Substitutions in a minibinder against a mitochondrial translocase subunit

The target was a mitochondrial import inner membrane translocase subunit from Flustrina, possibly just one domain of the protein. Its site was a largely helical surface, rich in aromatic and aliphatic side chains, with a more polar loop at one end.

Target sequence: MDHATQFRDLMMMYNKITENCFNSCVYDMNQRKLNNSEAMCTHNCFWKHLQSNNRLMIIFSELQAKKQENSLREQEIQMQKIVASQNQSEPSPT

Starting binder, an 85-residue helical design: DDDFEEAFEEAMKELEKLAESGEADADSILEAMQDLFKALEDELEEKIEESDDDDEEDRYEIKYLLVKIIIMGKFAEELLEAMKQ

Predicted structure:
Amino acid sequence: MDHATQFRDLMMMYNKITENCFNSCVYDMNQRKLNNSEAMCTHNCFWKHLQSNNRLMIIFSELQAKKQENSLREQEIQMQKIVASQNQSEPSPT
Amino acid sequence: DDDFEEAFEEAMKELEKLAESGEADADSILEAMQDLFKALEDELEEKIEESDDDDEEDRYEIKYLLVKIIIMGKFAEELLEAMKQ
Repeated sequence: MDHATQFRDLMMMYNKITENCFNSCVYDMNQRKLNNSEAMCTHNCFWKHLQSNNRLMIIFSELQAKKQENSLREQEIQMQKIVASQNQSEPSPT
Repeated sequence: DDDFEEAFEEAMKELEKLAESGEADADSILEAMQDLFKALEDELEEKIEESDDDDEEDRYEIKYLLVKIIIMGKFAEELLEAMKQ
């Protein structure tokens, strides 16, 4: 799964969580800012949706795996550059 | 007329473009998200202090934007923690 698809899925989940938590937690329309109760409710609401949403956890795990792959691939590329510099030739395997 | 919501959506489009490029890694995307939403929060708080208009629709929109910012910040935080495992 590529980064663009993962980002789009995260934003769809973000939009759903935001609407649900706003409707559940925000009640004091006499203030412009969130009071402490509303802010704590929003935080707890996010955690409730996060814990109940296995799809979101799968996306987090996939991002972690891709980060580890990129780190290992970057180390491998750097090692190949060092070897190429020592030989003073640029082998091009095909 | 909600300039902050437009700025928020434009910022999300820029993050999507960064993710589509294929050259940005997940760490860079998440850091950009955290920086962007921190900046949006600061701009929204500044607009709240500058505004002397206090009607119910304006309060509704400001509170909704604050919830958007809080949730996105928590999203980015959890993504970064998941990536550290």

Nothing was measured in the lab, so every structure and outcome here came from computation. A script chose the substitutions, all in the binder, and each variant was built on and compared with the best design so far.

1. F75L+L79Q changed the binder's third helix, where F75 lay against the target's L10, Y14, I17, F46 and L56, and L79 against its F60. The variant ranked about level with the start and was not kept. L75 lost Y14 and I17 but held the rest, while Q79 still reached F60. A smaller hydrophobic side chain apparently filled enough of this patch.

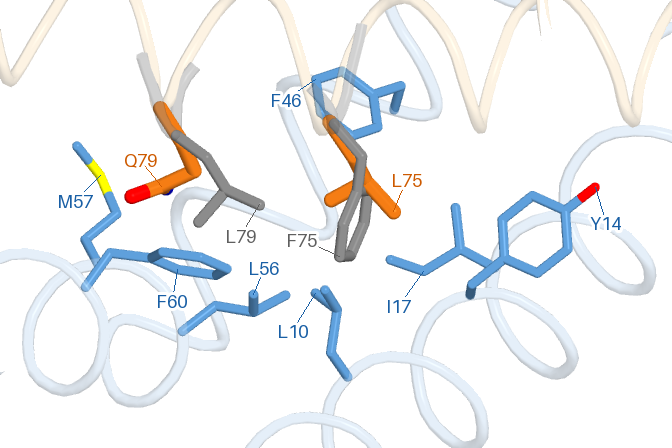
F75L+L79Q among target residues including Y14, F46 and F60, with old side chains gray, new ones orange and the target's blue. Throughout, dashed lines are the polar contacts of just the one model drawn; the description keeps to bonds found in a majority of the models.

2. A26N+M83Q replaced a second-helix alanine that grazed the target's L63 and a third-helix methionine that rested on its L63 and K67. Predicted binding hardly moved, and neither was retained. N26 now met L63, while Q83 kept only K67, so one contact may have made up for the other.

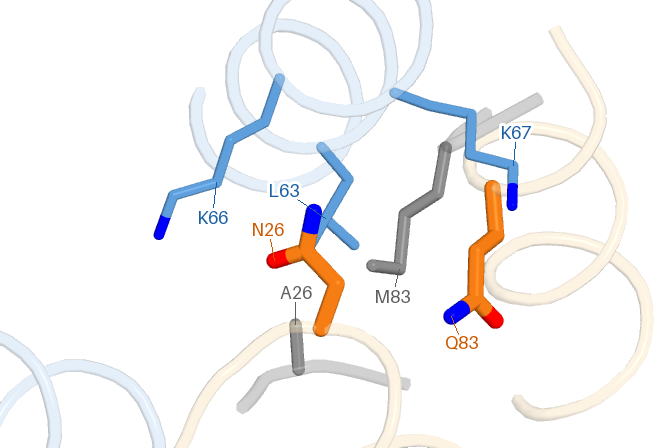
A26N+M83Q near the target's L63, K66 and K67, with the old binder superimposed on the new pose.

3. A26Q+K63W altered that same alanine and a third-helix lysine. K63 lay against the target's V26, M29, R32 and L34, hydrogen-bonded to the backbone of its D28 and K33, and formed a salt bridge with its E38. By the model, this variant was far less likely to bind, and it was dropped. No reliable pose emerged. Tryptophan cannot replace a charged amine that serves several partners, making K63W the likelier cause, though it was not tested alone.

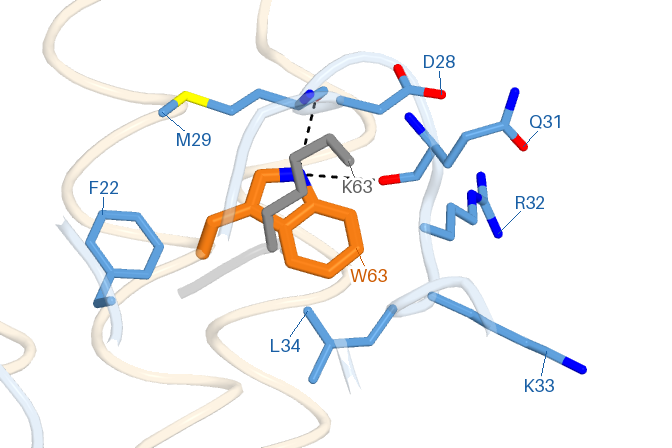
K63W beside the target's loop, including D28, M29, R32, K33 and L34.

4. In L15F+S51A, the first-helix leucine had touched the target's F7, and the loop serine had hydrogen-bonded through its backbone to the target's R32. The ranking was essentially unchanged, so both were left behind. F15 still met F7 and A51 kept the bond, as expected for an interaction that needs no particular side chain.

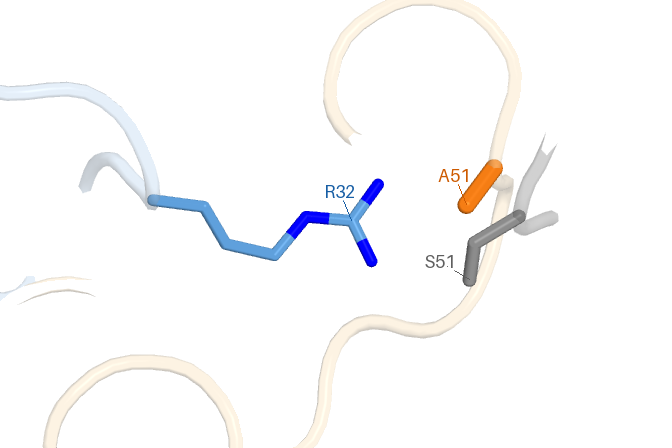
S51A next to the target's R32.

5. S21D put a negative charge on the first helix, at a position with no lasting target contact. It was computed to be neutral and was not adopted. The aspartate also found no steady partner, which probably explains the indifference.

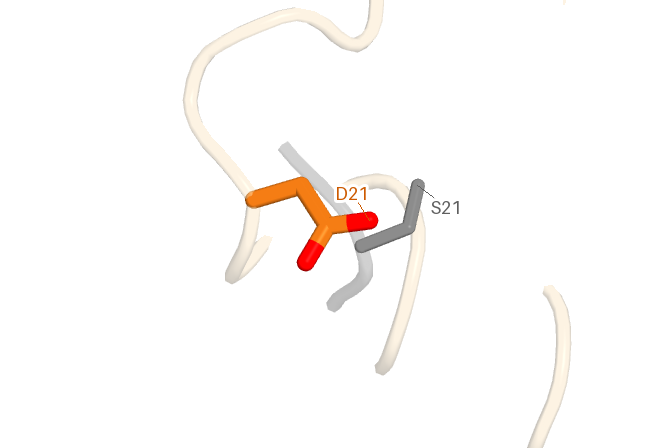
S21D, with no target residue close enough to draw.

6. I70V shortened a third-helix side chain that only brushed the target's L34 and T42. The result was an equally good predicted binder, and I70 stayed. Valine brushed the same residues while contacts elsewhere shuffled, suggesting that the extra methyl group had contributed little.

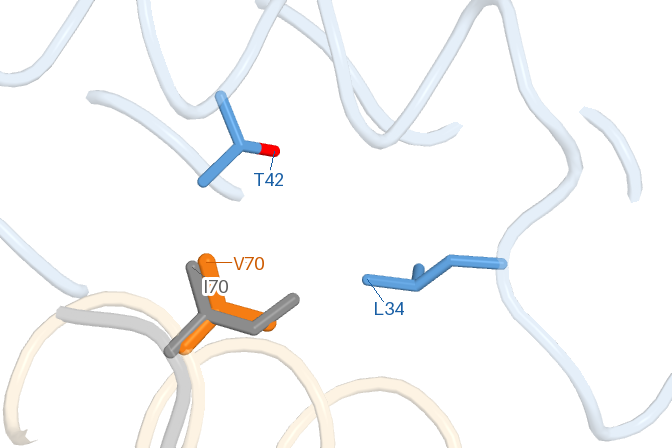
I70V near the target's L34 and T42.

7. Y60I+L79R changed third-helix residues lying against the target's F22 and F60, respectively. The pair was predicted to bind more weakly and was discarded. Both replacements still touched those phenylalanines, so the contacts alone did not explain the drop. Losing an aromatic ring beside F22 or bringing a charge into the hydrophobic surroundings of F60 could each have cost something.

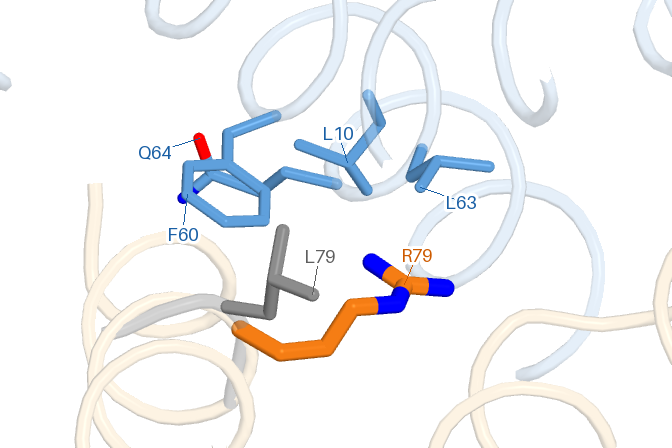
L79R among the target's L10, F60, L63 and Q64.

8. F75K+E78D replaced the phenylalanine in the patch around the target's Y14 and F46, along with a glutamate that lay along its F46, L50 and F60. This variant ranked lower and was set aside. The model could not place it with confidence. Burying a lysine charge among hydrophobic residues is usually costly, and aspartate has less reach than glutamate, so either might have been responsible.

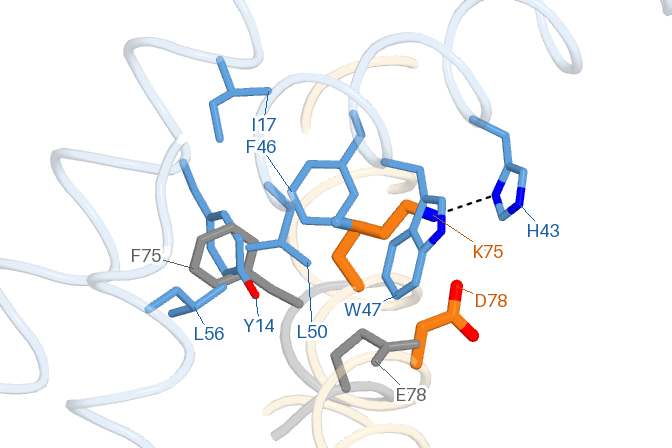
F75K+E78D with target residues including Y14, I17, F46, L50 and L56.

9. D52E+I71M involved a loop aspartate at the fringe of the target's R32 and a third-helix isoleucine nestled against its Y14, I17, T42 and F46. The model found binding about as likely as before, and neither went forward. E52 remained peripheral. M71 kept Y14 and F46 and traded I17 and T42 for T18, as though the pocket could take another hydrophobic shape of similar size.

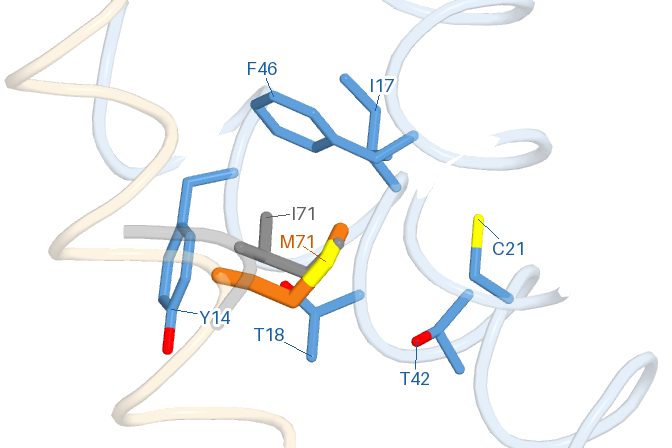
I71M surrounded by the target's Y14, I17, T18, C21, T42 and F46.

10. I62Q+L66F changed third-helix residues facing the target's loop, I62 against its R32 and L66 against its K33 and L34. There was no real shift in rank, and the starting design remained the best so far. Each new residue kept its predecessor's partners, so these positions seemed fairly permissive.

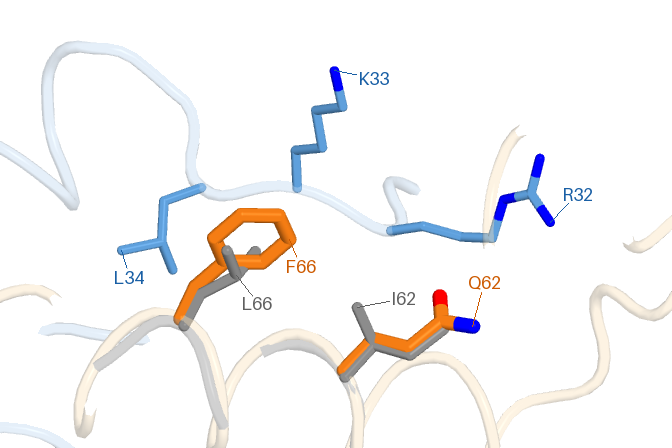
I62Q+L66F alongside the target's R32, K33 and L34.

11. R59K+F75A shortened the third-helix arginine that ran along the target's M29, N30, Q31 and R32 and hydrogen-bonded to the M29 backbone. It also removed the F75 ring from its hydrophobic patch. The combination was computed to be unfavorable and was rejected. K59 touched only the target's R32 and A75 only its Y14, while the binder's E78 lost the target's F46. Emptying the patch was a plausible cause, although both positions had lost contacts.

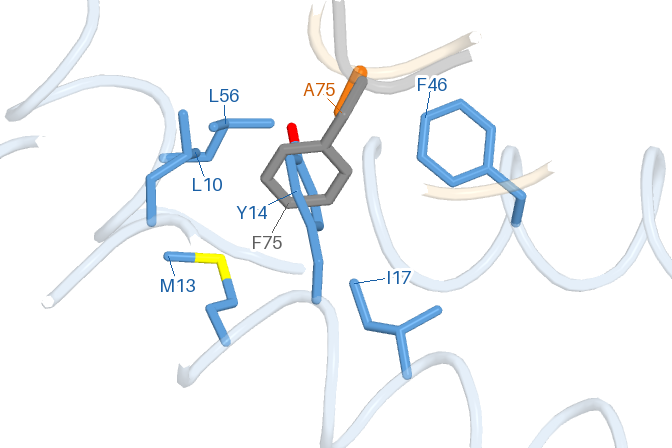
F75A facing the target's L10, M13, Y14, I17, F46 and L56.

12. G22I+R59K paired the same arginine substitution with a change at a loop glycine that had no steady target contact. This variant was predicted to bind more tightly and became the best design so far. K59 lay along the target's N30, Q31 and R32, while I22 stayed off the interface. Elsewhere, the binder's I29 and A32 reached the target's F7, and its D53 formed a salt bridge with R32 as S51 lost its bond there. Isoleucine may have restrained the loop and shifted the second helix, but neither substitution was isolated. Since lysine was acceptable here, F75A looked the likelier problem in variant 11.

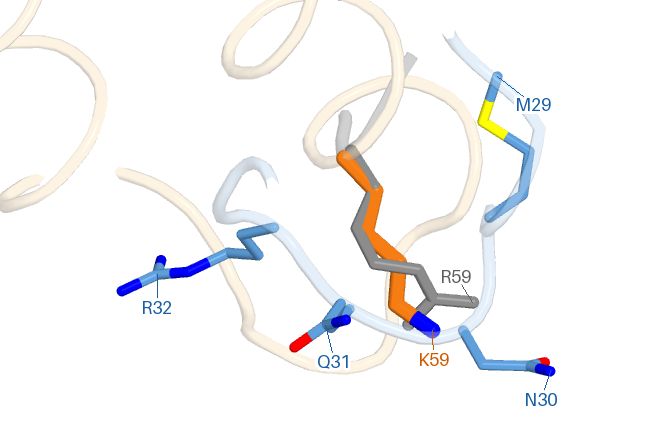
R59K beside the target's M29, N30, Q31 and R32.

13. Y64F+L79Q removed the hydroxyl from a third-helix tyrosine resting on the target's F22 and made the leucine against its F60 polar. The result was a far poorer predicted binder, and it was abandoned. It had no dependable pose to inspect. L79Q had been tolerated in variant 1 and Y64F was chemically modest, so the cause was unclear and may have depended on the combination or the changed background.

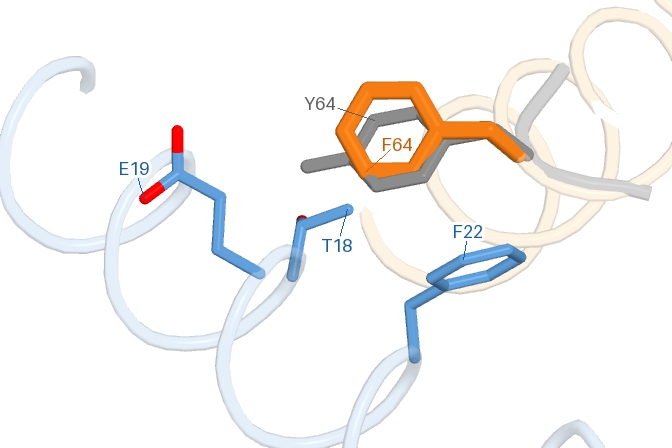
Y64F near the target's T18, E19 and F22.

14. L79V+A82L shrank one side chain and enlarged another, both touching the target's F60 near the end of the third helix. It ranked much the same as the best design so far and was not carried forward. V79 nearly lost F60 while L82 lay against it, so the hydrophobic cover may simply have moved along the helix.

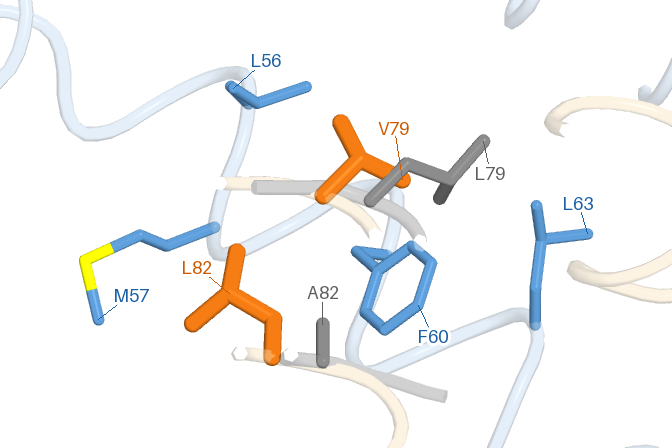
L79V+A82L with the target's L56, M57, F60 and L63.

15. K74D reversed the charge of a third-helix residue lying against the target's H43 and F46. By the model it was more likely to bind, and it joined G22I+R59K in the best design so far. D74 kept both contacts and hydrogen-bonded to H43. The binder's I70 also reached the target's A39, and K63 gained a bond to the target's Q31 backbone. A short carboxylate plausibly suited the histidine and let the helix settle. The H43 bond alone was probably not the whole reason, since K74 had made one in variants 1, 2 and 6 without benefit.

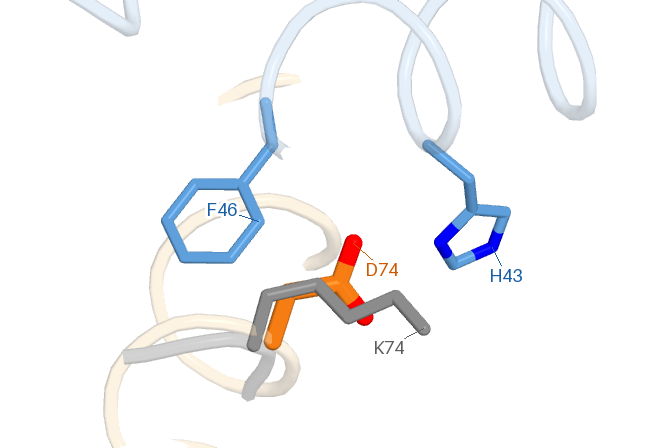
K74D next to the target's H43 and F46.

16. E20S+Y64F shortened a first-helix glutamate that touched the target's A4 and again changed the tyrosine against its F22. The pair ranked higher, and both were added to the best design so far. S20 had no steady contact, while F64 met the target's T18 as well as F22. In the first helix, F8 gained the target's F7 and M11, and A11 gained F7, though M12 lost M11. Closer packing in either helix could have helped, so the credit could not be divided. Phenylalanine at 64 was evidently not enough by itself to explain variant 13.

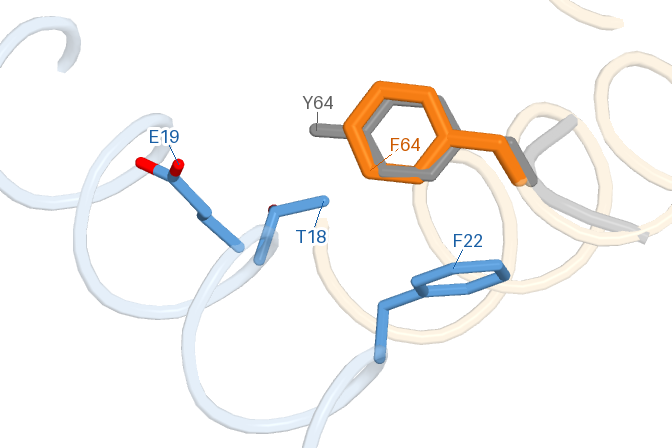
Y64F with the target's T18, E19 and F22.

17. L18A+S28D changed residues in the first and second helices, neither in steady contact with the target. Predicted binding stayed about the same, and the pair was not kept. The replacements also made no lasting contact. The binder's E78 lost the target's F60 and L79 lost its L63, apparently at little cost.

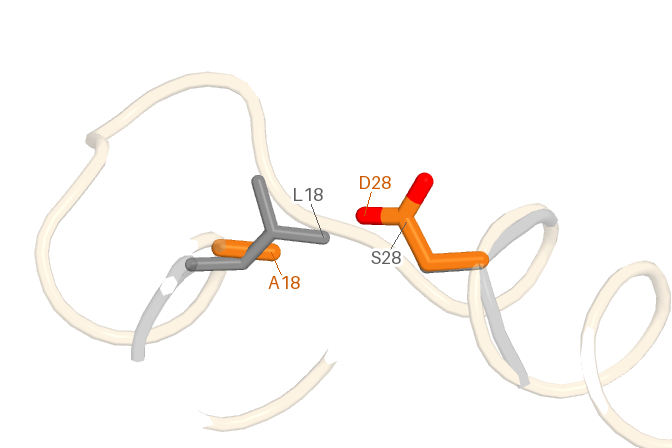
L18A+S28D, with no target residue near enough to be shown.

The best design overall was variant 16, carrying E20S+G22I+R59K+Y64F+K74D. It ranked far above the start and had a confidently predicted interface.

Final sequence: DDDFEEAFEEAMKELEKLASSIEADADSILEAMQDLFKALEDELEEKIEESDDDDEEDKYEIKFLLVKIIIMGDFAEELLEAMKQ

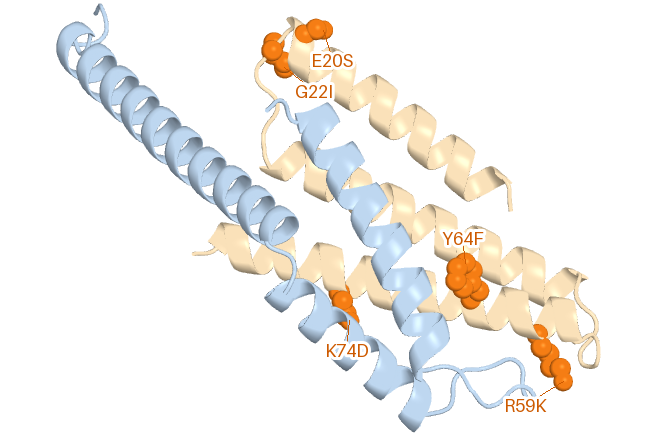
The final complex, with the target pale blue, the binder pale orange and side chains that differ from the start as orange spheres.

For this target, the predictions favored a long third helix with a hydrophobic face and polar anchors. On that face, binder positions 71 and 75 needed sizable nonpolar side chains for the patch around the target's Y14 and F46: isoleucine or methionine at 71, phenylalanine or leucine at 75. The best design kept aromatic rings at 60 and 64 against the target's F22, and leucine at 79 against its F60. Nonpolar residues of the first two helices, including F8, M12, M33 and L36, covered the target's F7 and its neighbors.

The favored polar anchors were the binder's K63, bonded to the target's loop backbone and E38, and D74 beside the target's H43, the only gain traced to a single substitution. The binder's D53 paired with the target's R32, and lysine served at 59.

The predictions argued against replacing K63 with a bulky aromatic, putting a charged or tiny residue at 75, and giving up the ring at 60. They also urged caution with polar or charged residues at 79. Each of these warnings came from paired substitutions, so they mark risks whose individual effects remain unproven.